Interviewer: The target is an AraC family transcriptional regulator from Vibrio sp. EA2: SLTTVEMALPYPTDKRLIQICHLLQDQPASRQSIDEWGKRVGLTGRSVSRLFMNQTGMTFQKWRQRVRLLHALSLLLKPEPIAQVAYQCGYDSLSAFNQAFKLQFGCTASQLPLTLMQL

The starting design is a 69-residue minibinder: DPLLKAIIVLLEVRQLEKGGDSKTIYENEEAYRKTAEELIKENPDDKEVVELAKKALKLLKSVVKKANQ

Structure prediction before any mutation:
């Protein structure tokens, strides 16, 4: 079955994980590993991974990807080259960005204006 | 940002229309409808927000109608 695009980011209840979530939303392009994020709040990456899944139902990686793609959508409200948007959201290749964006929103970034107009 | 929310709601309702099953539609209909209605109520002078939110409501009604058939 097709999955719906979900814009709500399920937040953890642990204050240390909430801090990580805020930092991720402030720095969507950051390349810090889960271990590095954990170190900032006194947790190992393994602890962050386990607690994050238990409290949100979502992996840290999927959560971060959703944050990046929501940021991409906000950048696309202004005329910016798609490659620049992908880079500003932390993607290493336009191909990976296009695939992730389409999976999340149902169209590619370049198709977004036409998609919104036709609806 | 209300424009971003309006775009997201419209795109999510489109995903329901393209392939949502009845369970997913019924579980999410109220949330999408209330969000779109709130966008219109809180941003009455923002024509783009209102237009997109109204498109989402129209599409959502169609999705629910088909699910009830």
């Amino acid at each position: 079955s097709l999955t719906t695009v979900e814009m709500a980011l399920p937040y953890p209840t642990d204050k240390r994980l909430i801090q990580i979530c805020h930092l991720l939303q402030d720095q969507p392009a950051s390349r810090q590993s889960i271990d590095e994020w954990g170190k900032r709040v006194g947790l190992t990456g393994r602890s962050v991974s386990r607690l994050f899944m238990n409290q949100t139902g979502m992996t840290f990686q999927k959560w971060r990807q959703r944050v990046r793609l929501l940021h991409a959508l906000s950048l696309l409200l202004k005329p910016e080259p798609i490659a620049q948007v992908a880079y500003q959201c932390g993607y290493d290749s336009l191909s990976a960005f296009n695939q992730a964006f389409k999976l999340q929103f149902g169209c590619t970034a370049s198709q977004l204006p036409l998609t919104l107009m036709q609806l | 940002d209300p424009l971003l929310k309006a775009i997201i709601v419209l795109l999510e309702v489109r995903q329901l229309e393209k392939g949502g099953d009845s369970k997913t539609i019924y579980e999410n209909e109220e949330a999408y409808r209330k969000t779109a209605e709130e966008l219109i109520k809180e941003n009455p002078d923002d024509k783009e927000v209102v237009e997109l939110a109204k498109k989402a409501l129209k599409l959502l009604k169609s999705v629910v109608k088909k699910a009830n058939q």

Where do they meet?

Designer: The binder's first helix lies against a hydrophobic patch that includes target L73, L77, F105, L112 and L116, while its third helix reaches the target's C-terminal end. All structures and binding changes here come from computational prediction, not measurement.

Interviewer: In the first helix, binder L11 touches target F105, L112 and L116, while R14 meets T115 and L119 and hydrogen-bonds to the G106 backbone. Does the binder do better with L11V+R14E?

Designer: No, predicted binding is far worse, with no reliable placement on the target. Valine may underfill the patch and glutamate cannot replace arginine's hydrogen bond, but their effects aren't separable.

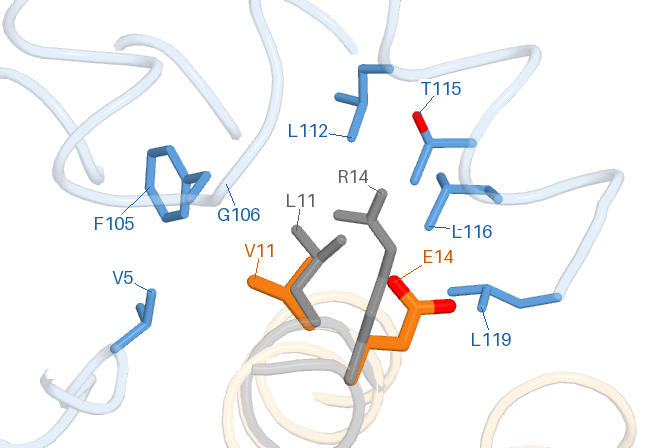
L11V+R14E overlaid on the parent's pose, with old side chains gray, new ones orange and target residues, including F105, G106 and L116, blue. Here and below, any dashes link polar atoms that lie close in one sampled model; the discussion ignores those that don't recur across predictions.

Interviewer: What happens to affinity with R14I+L59S? Binder R14 bonds to target G106, and third-helix L59 only grazes L119.

Designer: Predicted affinity falls. I14 keeps only target T115, and S59 rests against L119. Binder K55 also loses its hydrogen bonds to the target's L116 and M117 backbone, so lost polar anchoring may be responsible.

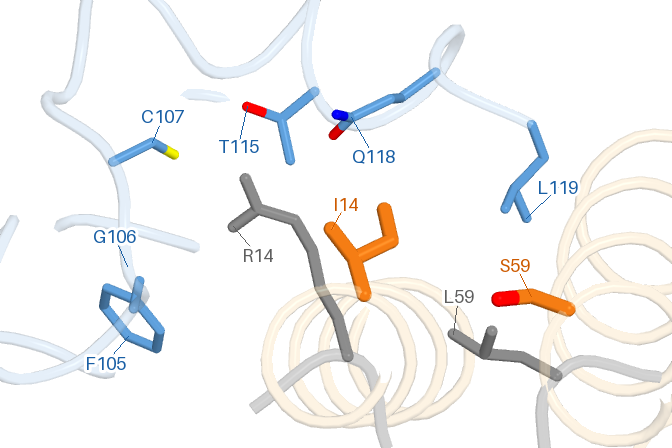
R14I+L59S near target G106, T115 and L119.

Interviewer: Could E12I+L59F cost some grip? First-helix E12 has no steady partner, and L59 just brushes target L119.

Designer: No, the modelled grip stays about the same. I12 meets target A8 and F59 meets L119, but neighbouring contacts are both gained and lost, perhaps cancelling out. The parent stays.

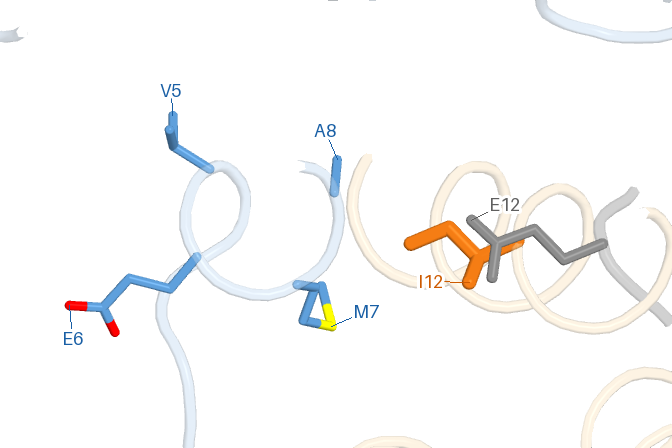
E12I near target M7 and A8.

Interviewer: In the first helix, L4 lies against target L73 and S74, and L10 against L119. What is your verdict on L4W+L10V?

Designer: Strongly unfavourable; predicted binding drops, and no dependable pose emerges. Tryptophan may be too bulky for that surface, or valine too short.

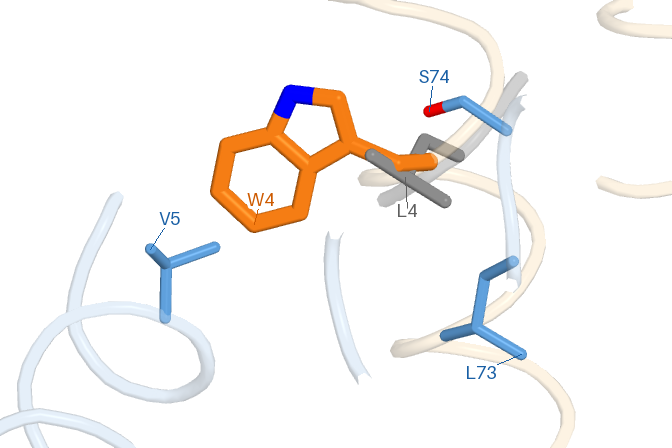
L4W near target L73 and S74.

Interviewer: First-helix I8 touches target L73, while E12 is unengaged. Is binding preserved, improved or reduced following I8V+E12K?

Designer: Preserved, in the prediction, so the parent stays. Both new residues touch target M7, and K12 forms a salt bridge with E6 and a hydrogen bond to the Q104 backbone. Binder K55 trades its original backbone partners for L119, possibly offsetting those gains.

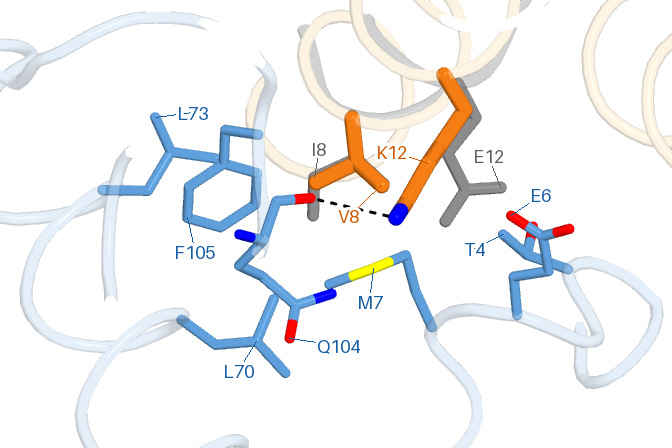
I8V+E12K near target E6, M7, L73 and Q104.

Interviewer: Binder D1, in the opening loop, skims target L77, and E12 still lacks a partner. Is binding better with D1E+E12Q?

Designer: No, it is predicted to be about the same, and neither substitution is kept. E1 still skims target L77, while Q12 touches E6 and M7, apparently to little effect.

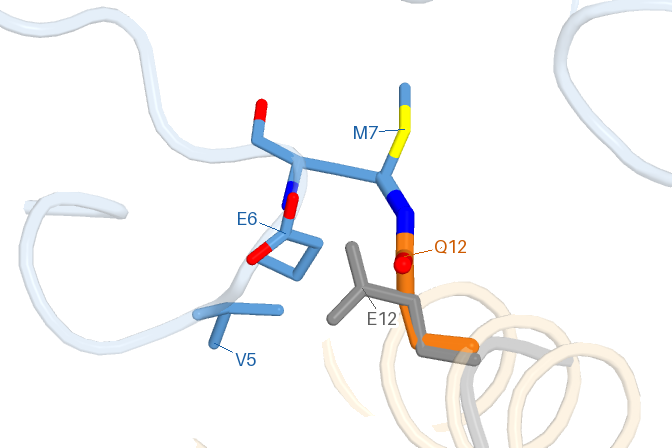
E12Q near target E6 and M7.

Interviewer: At opposite ends of the first helix, L3 touches target L77 and G19 has no regular contact. What does L3Y+G19M do to affinity?

Designer: Computed affinity falls. Neither new residue holds a contact, the binder shifts, and its L11 leaves target L112 and L116 for L73 and L119. L3 may help seat the helix.

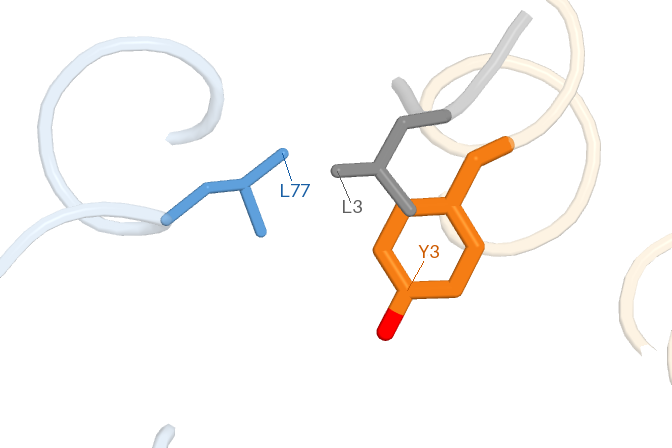
L3Y near target L77.

Interviewer: Neither E12 nor second-helix T35 steadily touches the target. Could E12D+T35A loosen the grip?

Designer: No, the predicted grip tightens, and this mutant becomes the parent. D12 forms a salt bridge with target R66, and A35 nestles against M7. Binder K5 gains target T4, I8 moves from L73 to L70, and L11 gains L73. The shorter acid may position its charge better, and alanine may allow a closer approach, but this pair cannot apportion the credit.

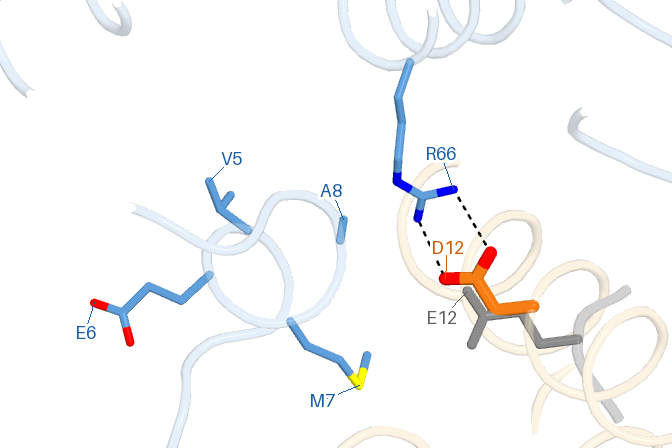
E12D near target M7 and R66.

Interviewer: Binder L3 rests on target L77, and second-helix K34 scarcely reaches S1. How do you judge L3G+K34S?

Designer: Unfavourable; computed binding goes down sharply. Neither replacement keeps a contact, and D12's bridge to target R66 disappears. Glycine removes a hydrophobic side chain and may fray the helix.

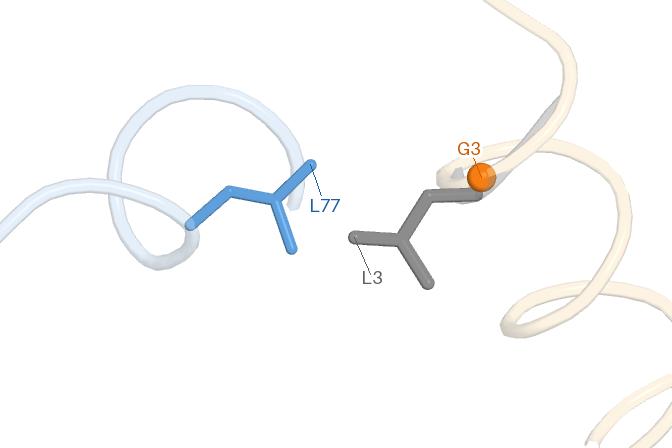
L3G near target L77.

Interviewer: Binder L11 now sits among target L73, F105, L112 and L116, and second-helix Y32 touches M7. Does L11I+Y32W preserve, improve or reduce binding?

Designer: It greatly reduces predicted binding, leaving no trustworthy pose. Isoleucine, like valine earlier, branches near the backbone and may fit poorly here, though the larger tryptophan could also be responsible.

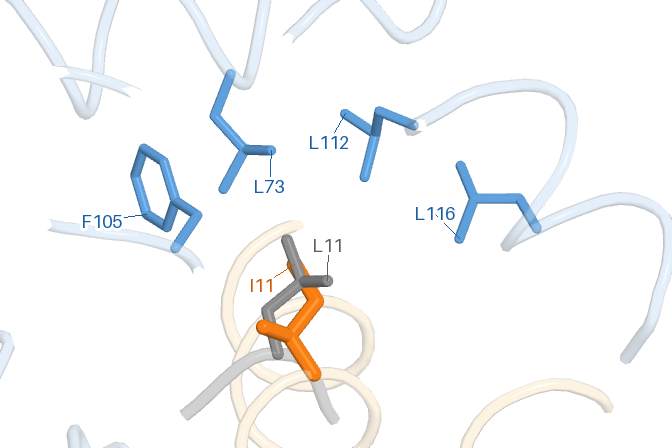
L11I near target L73, F105, L112 and L116.

Interviewer: First-helix Q15 touches target Q104 and F105. Third-helix K55 bonds to the L116 and M117 backbone and touches L119. Does Q15F+K55R bind better?

Designer: No, far worse by prediction. F15 contacts target G106 instead, R55 loses the M117 bond, and the bridge to R66 breaks. Either bulkier side chain might disturb the binder's seating.

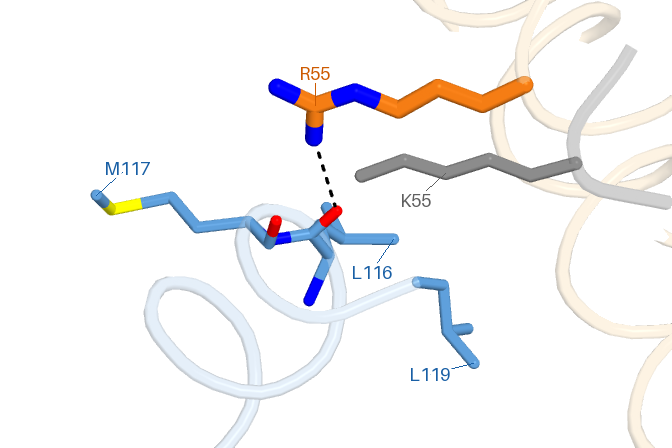
K55R near target L116, M117 and L119.

Interviewer: Binder Y32 and A35 both lie against target M7. What happens to affinity with Y32V+A35W?

Designer: Predicted affinity falls steeply, and the binder cannot be placed with confidence. Tryptophan may crowd target M7, while valine gives up tyrosine's broad packing surface.

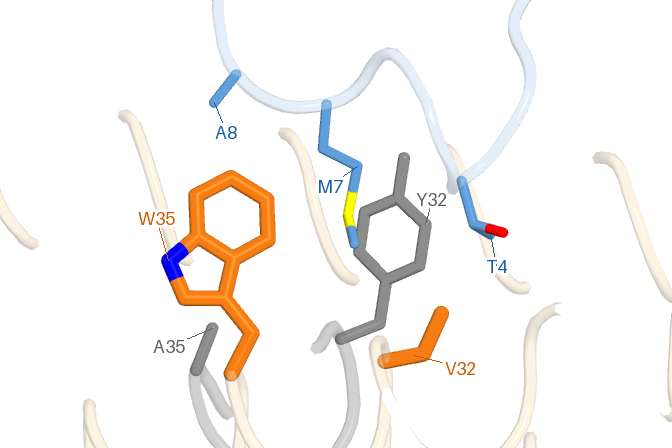
Y32V+A35W near target T4, M7 and A8.

Interviewer: First-helix K5 touches target T4, and Q15 touches Q104 and F105. Could K5L+Q15N cost some grip?

Designer: Yes, the modelled grip loosens. L5 retains target T4, while N15 trades its packing for a hydrogen bond to the Q104 backbone. Binder L11 also loses L73. Asparagine may be too short to cover F105.

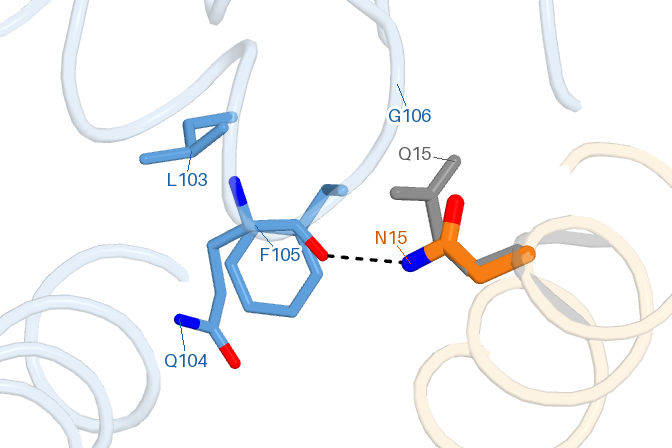
Q15N near target Q104 and F105.

Interviewer: Binder R14 contacts target G106, T115 and L119, beside Q15 on Q104 and F105. What verdict would you give R14N+Q15M?

Designer: Favourable; predicted binding goes up, making this the parent. N14 keeps only target L119, and M15 covers Q104 and F105. Flexible, nonpolar methionine plausibly suits the aromatic ring, although the contacts alone don't explain the gain or assign it to either substitution.

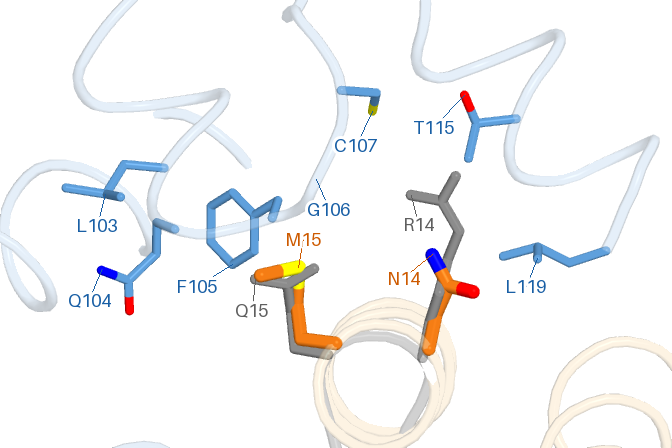
R14N+Q15M near target Q104, F105, G106 and L119.

Interviewer: Binder K5 lies against target T4, and L10 against L119. Is binding preserved, improved or reduced with K5Y+L10R?

Designer: Greatly reduced, according to the prediction. Y5 touches target T4 and V5, and R10 touches L116 and bonds to the T115 and Q118 backbone. However, binder N14 loses L119 and K55 loses its L116 bond. The new contacts may come at the expense of a better arrangement.

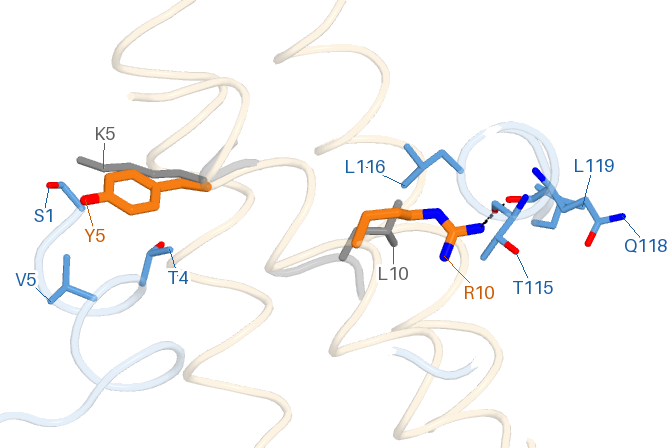
K5Y+L10R near target T4, V5, T115, L116 and Q118.

Interviewer: Binder D12 pairs with target R66, and K55 holds the L116 and M117 backbone. Is binding better with D12E+K55R?

Designer: No, it is expected to be far worse. E12 loses the salt bridge and only brushes target M7, A8 and Q104. R55 bonds to the backbone of L116 and L119, missing M117. Both charges are conserved, which suggests that length and shape matter.

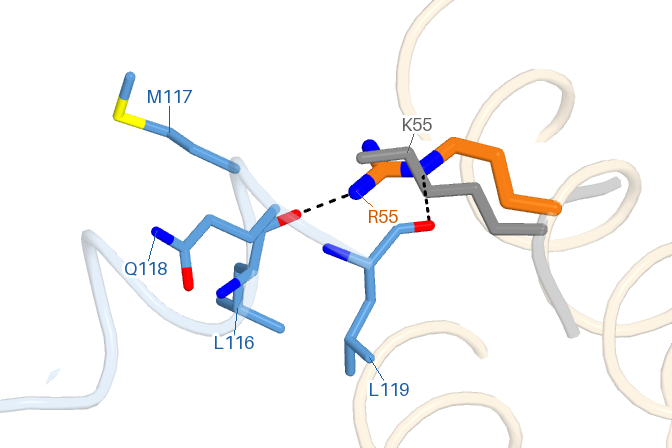
K55R near target L116, M117 and L119.

Interviewer: Which design comes out best overall?

Designer: The one carrying E12D+R14N+Q15M+T35A, with a confidently modelled interface and better predicted binding than the start: DPLLKAIIVLLDVNMLEKGGDSKTIYENEEAYRKAAEELIKENPDDKEVVELAKKALKLLKSVVKKANQ

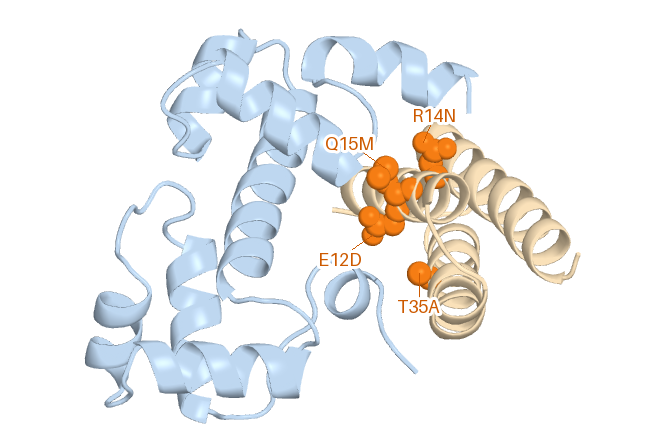
The final complex, with the target pale blue, the binder pale orange and side chains that differ from the start as orange spheres.

Interviewer: What does this target want from a binder?

Designer: The predictions favour an aliphatic face on the first helix: binder L4, I7, I8, L10 and L11 against the target's leucines and F105, with M15 extending it over Q104 and F105. On the second helix, they favour aromatic Y32 and small A35 beside target M7.

Around that core, they favour a short acid, D12, for target R66, and lysine at 55 for the L116 and M117 backbone. Position 14 need not be arginine: the best design has N14 against target L119, and binder K18 bonds to G106.

Substitutions come in pairs, so individual blame is tentative. Still, the predictions argue against valine or isoleucine at 11, tryptophan at 4, 32 or 35, arginine at 55, and replacing L3 or L10. They favour side chains that fit while preserving the existing anchors over ones that simply add contacts.